Mutating a minibinder against a bacterial exonuclease domain-containing protein

The target was a bacterial exonuclease domain-containing protein: MIKIGGQASVAIPTIIDVEASGFGSLSYPIEVGVINRSGNRFCSLIKPQSDWTHWDAQAESLHGISRQLLAEKGLSAQLVCQQLNQFLMGQVVYSDGWVVDDTWLIRLFDAAKVTKQFHVSSLEMILNETQMSLWHLTKDRLFQQMKEPRHRASSDAALIQNTFVTTQKICIENAKQSKVT

The starting design was a 75-residue minibinder: MTKREAGEAVVREILAEFESIDVPPTPENYDRLIRLARERLPDKLEALREAGLTEEEIAFYMKIAFNYVRMQSQR

Folding the sequences together gives this model.
């Protein structure tokens, strides 16, 4: 619960974002990023399993991650999963693309043979109607203000969290204005 | 399985039904989409009742499924 102007508000959510080789049943995760309620981040490239061979060149043009970079800089699936568990232990974390992100995370943890110690839920579970109506415009505006040369999964997670906080602030300011006669 | 886990599992089933229904996921179509999904998923909704969810909780998860497709359609 975040206190704003002496009134209780919804707590800042922990956000997870996943980049993948593409879409479809053969796709696999290539980068995971998280930001917790305190603003601390974890981000890692993921070294593919030997049988993870799907690759969508259109997806690469968007995320900017080459297969060579994954082979050279990716951490093993086991190490990534262990670090995710340490960072997120016992938490409910939120994704703006829950269906695909949770599926990719399940695939990652299965490949690593590590039990996931956190729960992934849909961002829509915690958005109100006003936040949903403002979401994409606000996210786009905040995206234009980002200065990072490559949009890593943790930078995308931070953008989502900032969009949540910003749309929540707008809701509160609008409620104050509606009480003025 | 917790009530939350049961509800989220059925959200995935509801999302699959919304994708098969050729009706845009807009606020004016909300009641129509919910009614069609209820008609197509009676066994899944009954499983939620057996897991202990109230009708209000079930309606909540159906609304979450709608909001998910609504937000994805705006990307």
């Amino acid at each position: 619960m975040i206190k704003i102007g002496g009134q209780a508000s919804v707590a800042i959510p922990t956000i997870i974002d996943v980049e993948a080789s593409g879409f479809g049943s053969l796709s696999y995760p290539i980068e995971v990023g998280v930001i917790n309620r305190s603003g601390n981040r974890f981000c890692s490239l993921i070294k593919p399993q030997s049988d993870w061979t799907h690759w969508d060149a259109q997806a690469e043009s968007l995320h900017g991650i080459s297969r060579q970079l994954l082979a050279e800089k990716g951490l093993s699936a086991q190490l990534v999963c262990q670090q995710l568990n340490q960072f997120l232990m016992g938490q409910v974390v939120y994704s703006d693309g829950w269906v695909v992100d949770d599926t990719w995370l399940i695939r990652l943890f299965d490949a690593a043979k590590v039990t996931k110690q956190f729960h992934v839920s849909s961002l829509e579970m915690i958005l109100n109607e006003t936040q949903m109506s403002l979401w994409h415009l606000t996210k786009d505006r905040l995206f234009q203000q980002m200065k990072e040369p490559r949009h890593r999964a943790s930078s995308d997670a931070a953008l989502i969290q900032n969009t949540f906080v910003t749309t929540q602030k707008i809701c509160i300011e609008n409620a104050k204005q509606s009480k003025v006669t | 399985m917790t009530k939350r886990e049961a509800g989220e599992a059925v959200v995935r089933e509801i999302l699959a039904e919304f994708e098969s229904i050729d009706v845009p996921p807009t606020p004016e179509n909300y009641d129509r989409l919910i009614r069609l999904a209820r008609e197509r998923l009676p066994d899944k909704l009954e499983a939620l009742r057996e897991a202990g969810l109230t009708e209000e909780e079930i309606a909540f998860y159906m609304k979450i499924a709608f909001n998910y497709v609504r937000m994805q359609s705006q990307r």

All structures and binding effects described here were computed rather than measured, so however plausible, they remain predictions.

Step 1 made R4F/E5D/R12A in the binder's first helix. Arg4 and Glu5 only grazed the target's Val92 and His119, respectively, while Arg12 lay against target Trp98 and formed a salt bridge with Asp102. The result was a large predicted loss. The variant could not be placed reliably on the target. Removing the salt bridge is a plausible cause, though its effect was not isolated.

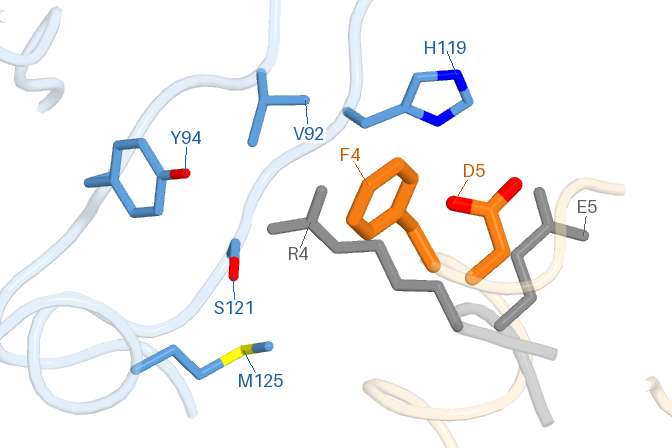
R4F and E5D near target Val92 and His119, with old side chains in gray, new ones in orange and target residues in blue. These views use one predicted model apiece and draw its polar contacts as dashes; only those that persist from model to model count as bonds in the text.

Step 2 tried Y68G in the starting design's fourth helix. Tyr68 nestled among the target's Gly97, Trp98, Val99 and Glu124 and hydrogen-bonded to the Val99 backbone. A large predicted loss followed, with no dependable bound structure. Glycine probably left that space empty, and it may also have loosened the helix.

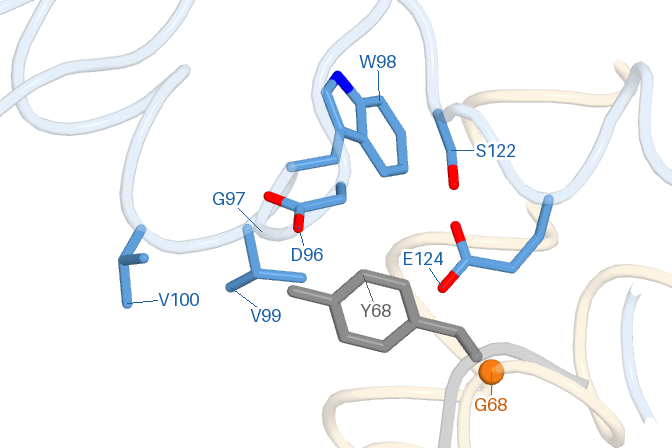
Y68G beside target Gly97, Trp98, Val99 and Glu124.

In step 3, V11Y replaced a first-helix valine that rested on target Trp98. The predicted loss was large, and the binding arrangement became uncertain. A tyrosine ring may simply be too bulky so close to the tryptophan.

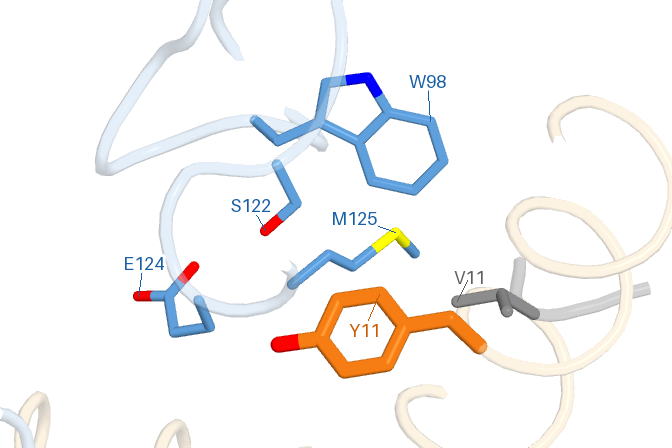
V11Y with target Trp98, Glu124 and Met125.

Step 4 was L15I, at a first-helix leucine that just brushed target Val99. It brought a large predicted gain and became the parent, the design on which further mutations were made. Ile15 now sat against Val99. The two side chains are the same size, so isoleucine's branch nearer the backbone probably gave a better fit.

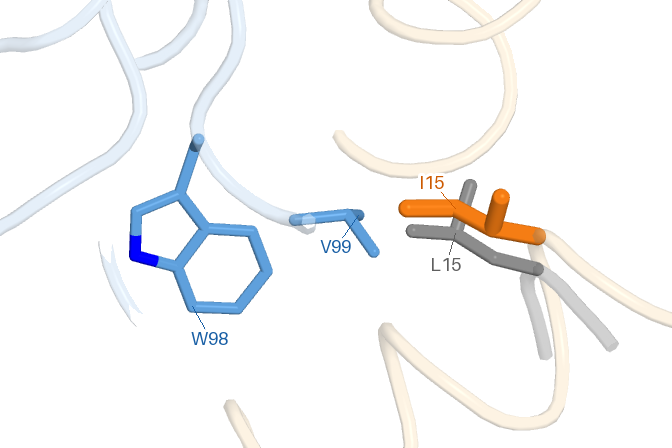
L15I next to target Trp98 and Val99.

Step 5 introduced E8R/Q72A. Glu8, in the first helix, touched target Trp98 and hydrogen-bonded to His119, while Gln72, in the fourth, bonded to the backbone of target Asp96. The pair produced a large predicted loss. No credible complex emerged, perhaps because arginine cannot accept hydrogen bonds as glutamate does, and alanine's side chain makes none.

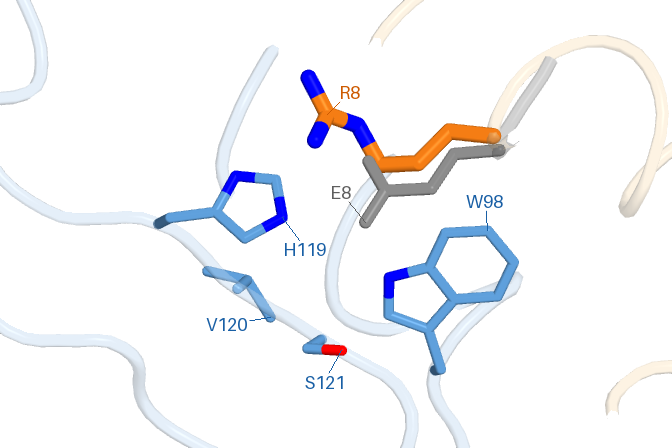
E8R overlaid on the parent's pose, near target Trp98, His119 and Ser121.

Step 6 combined R4T/R12K. In the parent, Arg4 leaned on target His119. Arg12 touched the target's Trp98 and Val99, hydrogen-bonded to Thr103 and the Val99 backbone, and paired with Asp102. This was a predicted gain, and both mutations were carried forward. Thr4 made no lasting contact, and Lys12 kept only Trp98 and the Asp102 salt bridge, so the contacts do not explain the improvement.

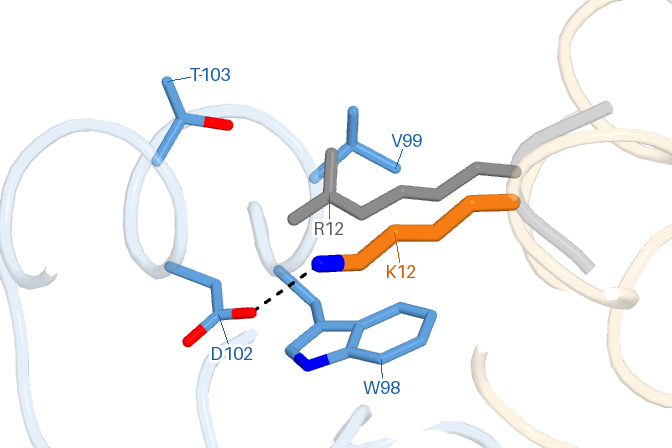
R12K among target Trp98, Val99, Asp102 and Thr103.

Step 7 made I15W/E56Q/I64Y. Ile15 lay against target Val99. In the fourth helix, Glu56 had no regular partner and Ile64 met the target's Glu124 and Met125. The outcome was a large predicted loss, without a trustworthy placement. Two big rings at positions already in contact could have crowded the interface.

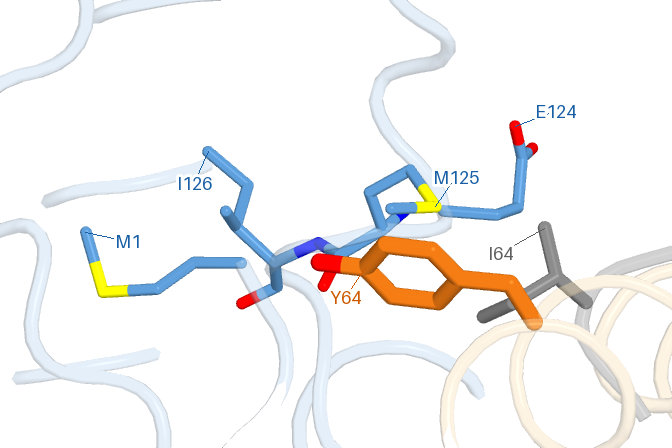
I64Y overlaid on the parent's pose, by target Glu124 and Met125.

Step 8 tried K12V/N67K/M71Q. Lys12 engaged target Trp98 and Asp102. The fourth helix's Asn67 and Met71 both touched target Glu124 and Met132, and Met71 also reached Trp135 and His136. Together the mutations gave a large predicted loss, and the binder's position was left unresolved. Giving up a salt bridge while putting a polar group on a largely hydrophobic patch may account for it.

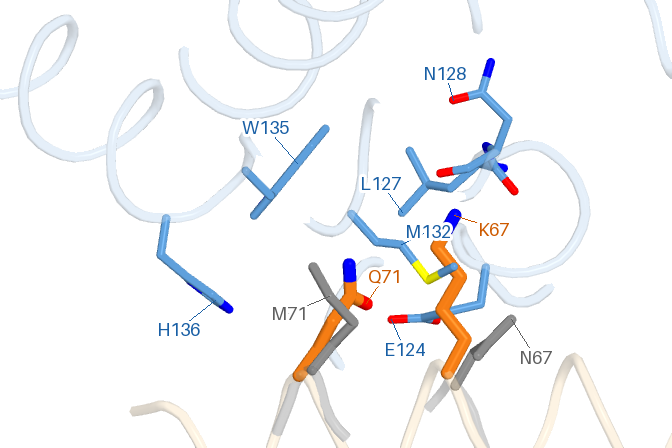
N67K and M71Q overlaid on the parent's pose, with target Glu124, Met132, Trp135 and His136.

In step 9, Y68F removed the hydroxyl from Tyr68, which in this parent hydrogen-bonded to the backbone of target Trp98 and Val99. A predicted loss resulted. Phe68 kept the ring's neighbors but lacked those bonds, and binder Met71 no longer rested on target His136. The hydroxyl thus appears to add something that packing alone cannot.

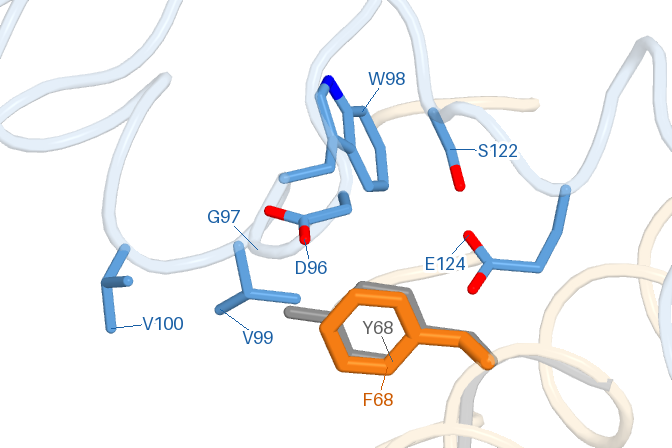
Y68F beside target Gly97, Trp98, Val99 and Glu124.

Step 10 was E8I/I15L/E57I. Glu8 touched the target's Trp98 and His119 and hydrogen-bonded to His119 and Ser121, Ile15 met target Val99, and Glu57 in the fourth helix had no stable contact. The predicted loss was large, with no convincing bound arrangement. Isoleucine cannot make glutamate's side-chain hydrogen bonds, and I15L undid step 4, so either could have contributed.

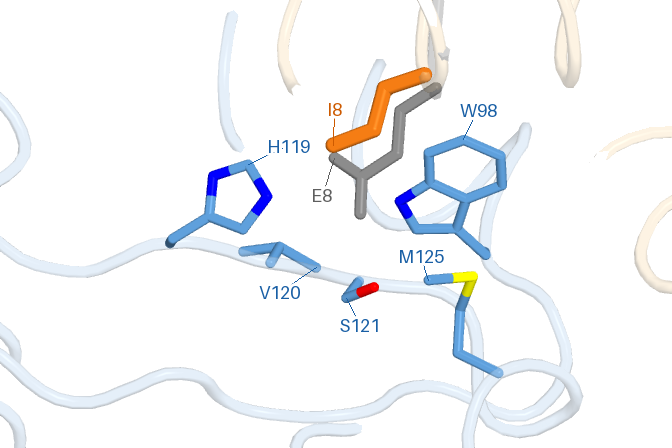
E8I overlaid on the parent's pose, near target Trp98, His119 and Ser121.

Step 11 introduced I64V/N67R. Ile64 sat against target Glu124 and Met125, and Asn67 against Glu124 and Met132. The variant showed a predicted loss. Yet both positions kept their partners, and Arg67 added a salt bridge to target Glu129 and a hydrogen bond to the Leu127 backbone. The contacts leave this result unexplained.

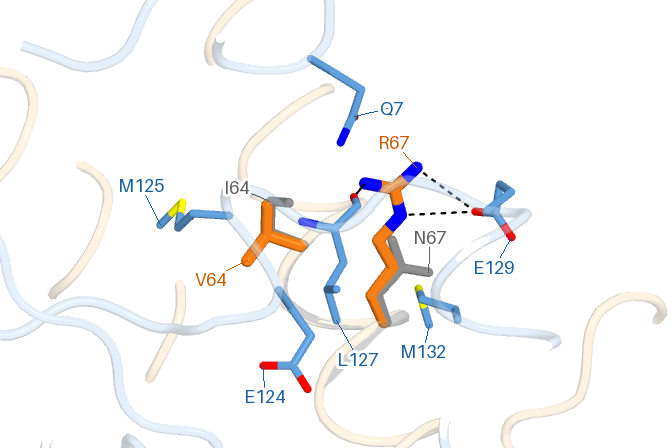
I64V and N67R with target Glu124, Met125, Leu127, Glu129 and Met132.

In step 12, R70K changed a fourth-helix arginine that formed a salt bridge with target Glu129. Predicted binding was essentially unchanged, and the parent stayed. Lys70 only skimmed Glu129 and binder Met71 eased off target His136, but binder Lys63 picked up a salt bridge to Glu129, which may have compensated.

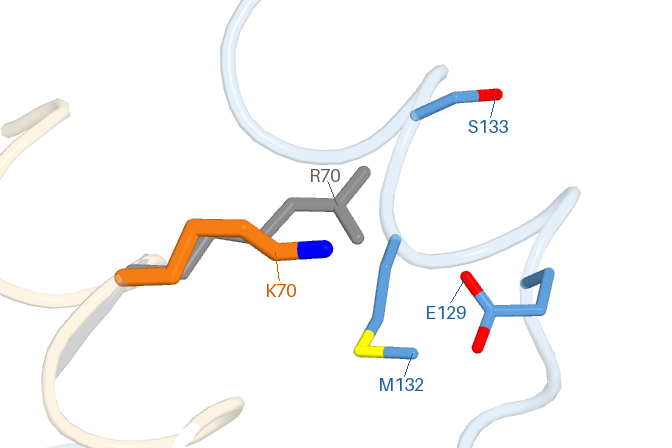
R70K near target Glu129 and Met132.

Step 13 combined V11A/I64V/R70K. Val11 rested on target Trp98, Ile64 on Glu124 and Met125, and Arg70 paired with Glu129. A predicted gain made this the new parent. All three replacements kept those contacts. Elsewhere, binder Glu8 reached target Met125, Ile15 reached Trp98, and Lys63 joined Lys70 in pairing with Glu129. Smaller side chains may have let the helices settle closer, although no single mutation can be credited.

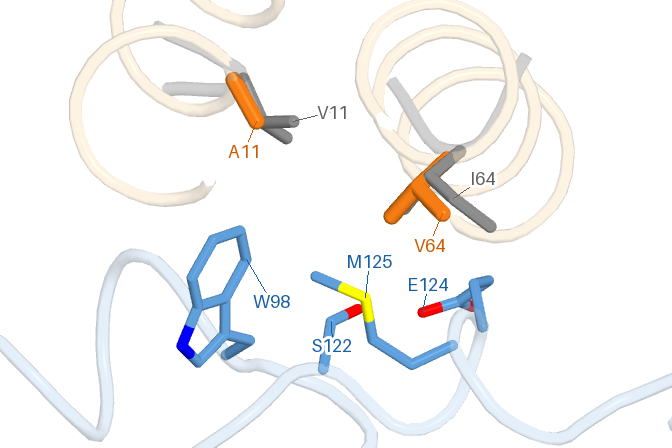
V11A and I64V around target Trp98, Glu124 and Met125.

Step 14 made I15V/Y68H/Q74Y. Ile15 touched target Trp98 and Val99, Tyr68 held its usual site with a bond to the Val99 backbone, and Gln74, near the end of the fourth helix, lay on target His136. This gave a large predicted loss. Tyr74 kept His136, but Val15 lost Trp98, and His68 left Val99 and hydrogen-bonded to target Glu124. Binder Glu8 also shifted from target Trp98 and Met125 toward Ser121, and Arg75 lost its bond to the target's Asp96 backbone. The shorter residues at 15 and 68 probably fitted the Trp98 and Val99 patch less well.

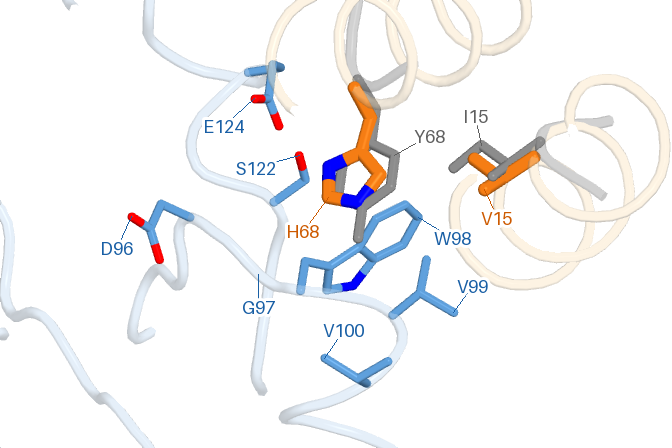
Y68H and I15V beside target Trp98, Val99 and Glu124.

Step 15 tried K3P, at a lysine with no persistent target contact. The prediction was about the same, so the parent was kept. Pro3 likewise stayed clear of the target, and proline was probably tolerated because it fell in the first turn of the helix.

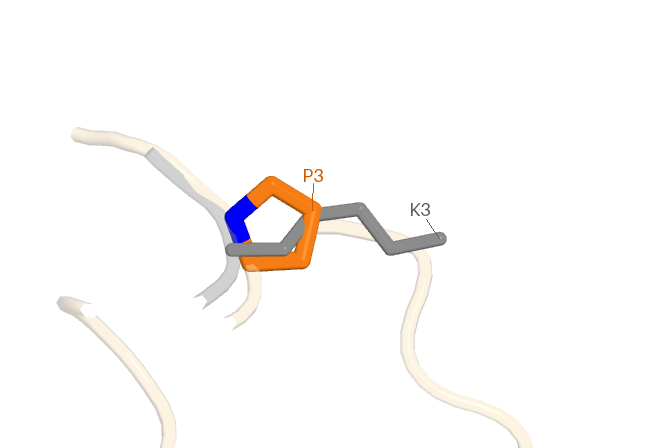
K3P, with no target residue close enough to be drawn.

The best design was the one from step 13, carrying R4T/V11A/R12K/L15I/I64V/R70K, with a large predicted gain over the start and a confidently modelled interface.

Its sequence was: MTKTEAGEAVAKEIIAEFESIDVPPTPENYDRLIRLARERLPDKLEALREAGLTEEEIAFYMKVAFNYVKMQSQR

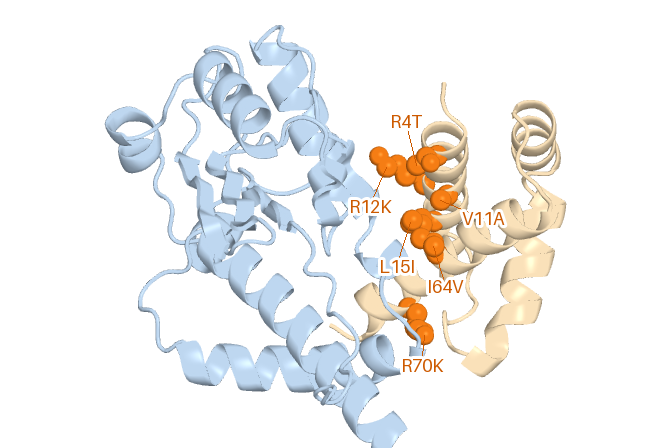
The final complex, with the target in pale blue, the binder in pale orange and side chains that differ from the start as orange spheres.

The predictions favor a binder that fits closely around the target's Trp98 and Val99. That means tyrosine at binder position 68, for both its ring and its hydroxyl, isoleucine at 15 and a small residue at 11. Beside this patch, the best design used Glu8 to hydrogen-bond to target His119 and Ser121, and a positive charge at 12 to meet Asp102. Along the fourth helix, it placed a compact hydrophobic residue at 64 against target Met125, Asn67 and Met71 against Met132, and lysines at 63 and 70 opposite Glu129. Support for these outer positions is less direct, since most were changed only in combination or not at all.

The predictions disfavor trimming Tyr68 or putting a bulky ring at 11. Combinations that brought large aromatics to 15 and 64, removed the charge at 8 or 12, or put a long basic residue at 67 also fared poorly and are best avoided.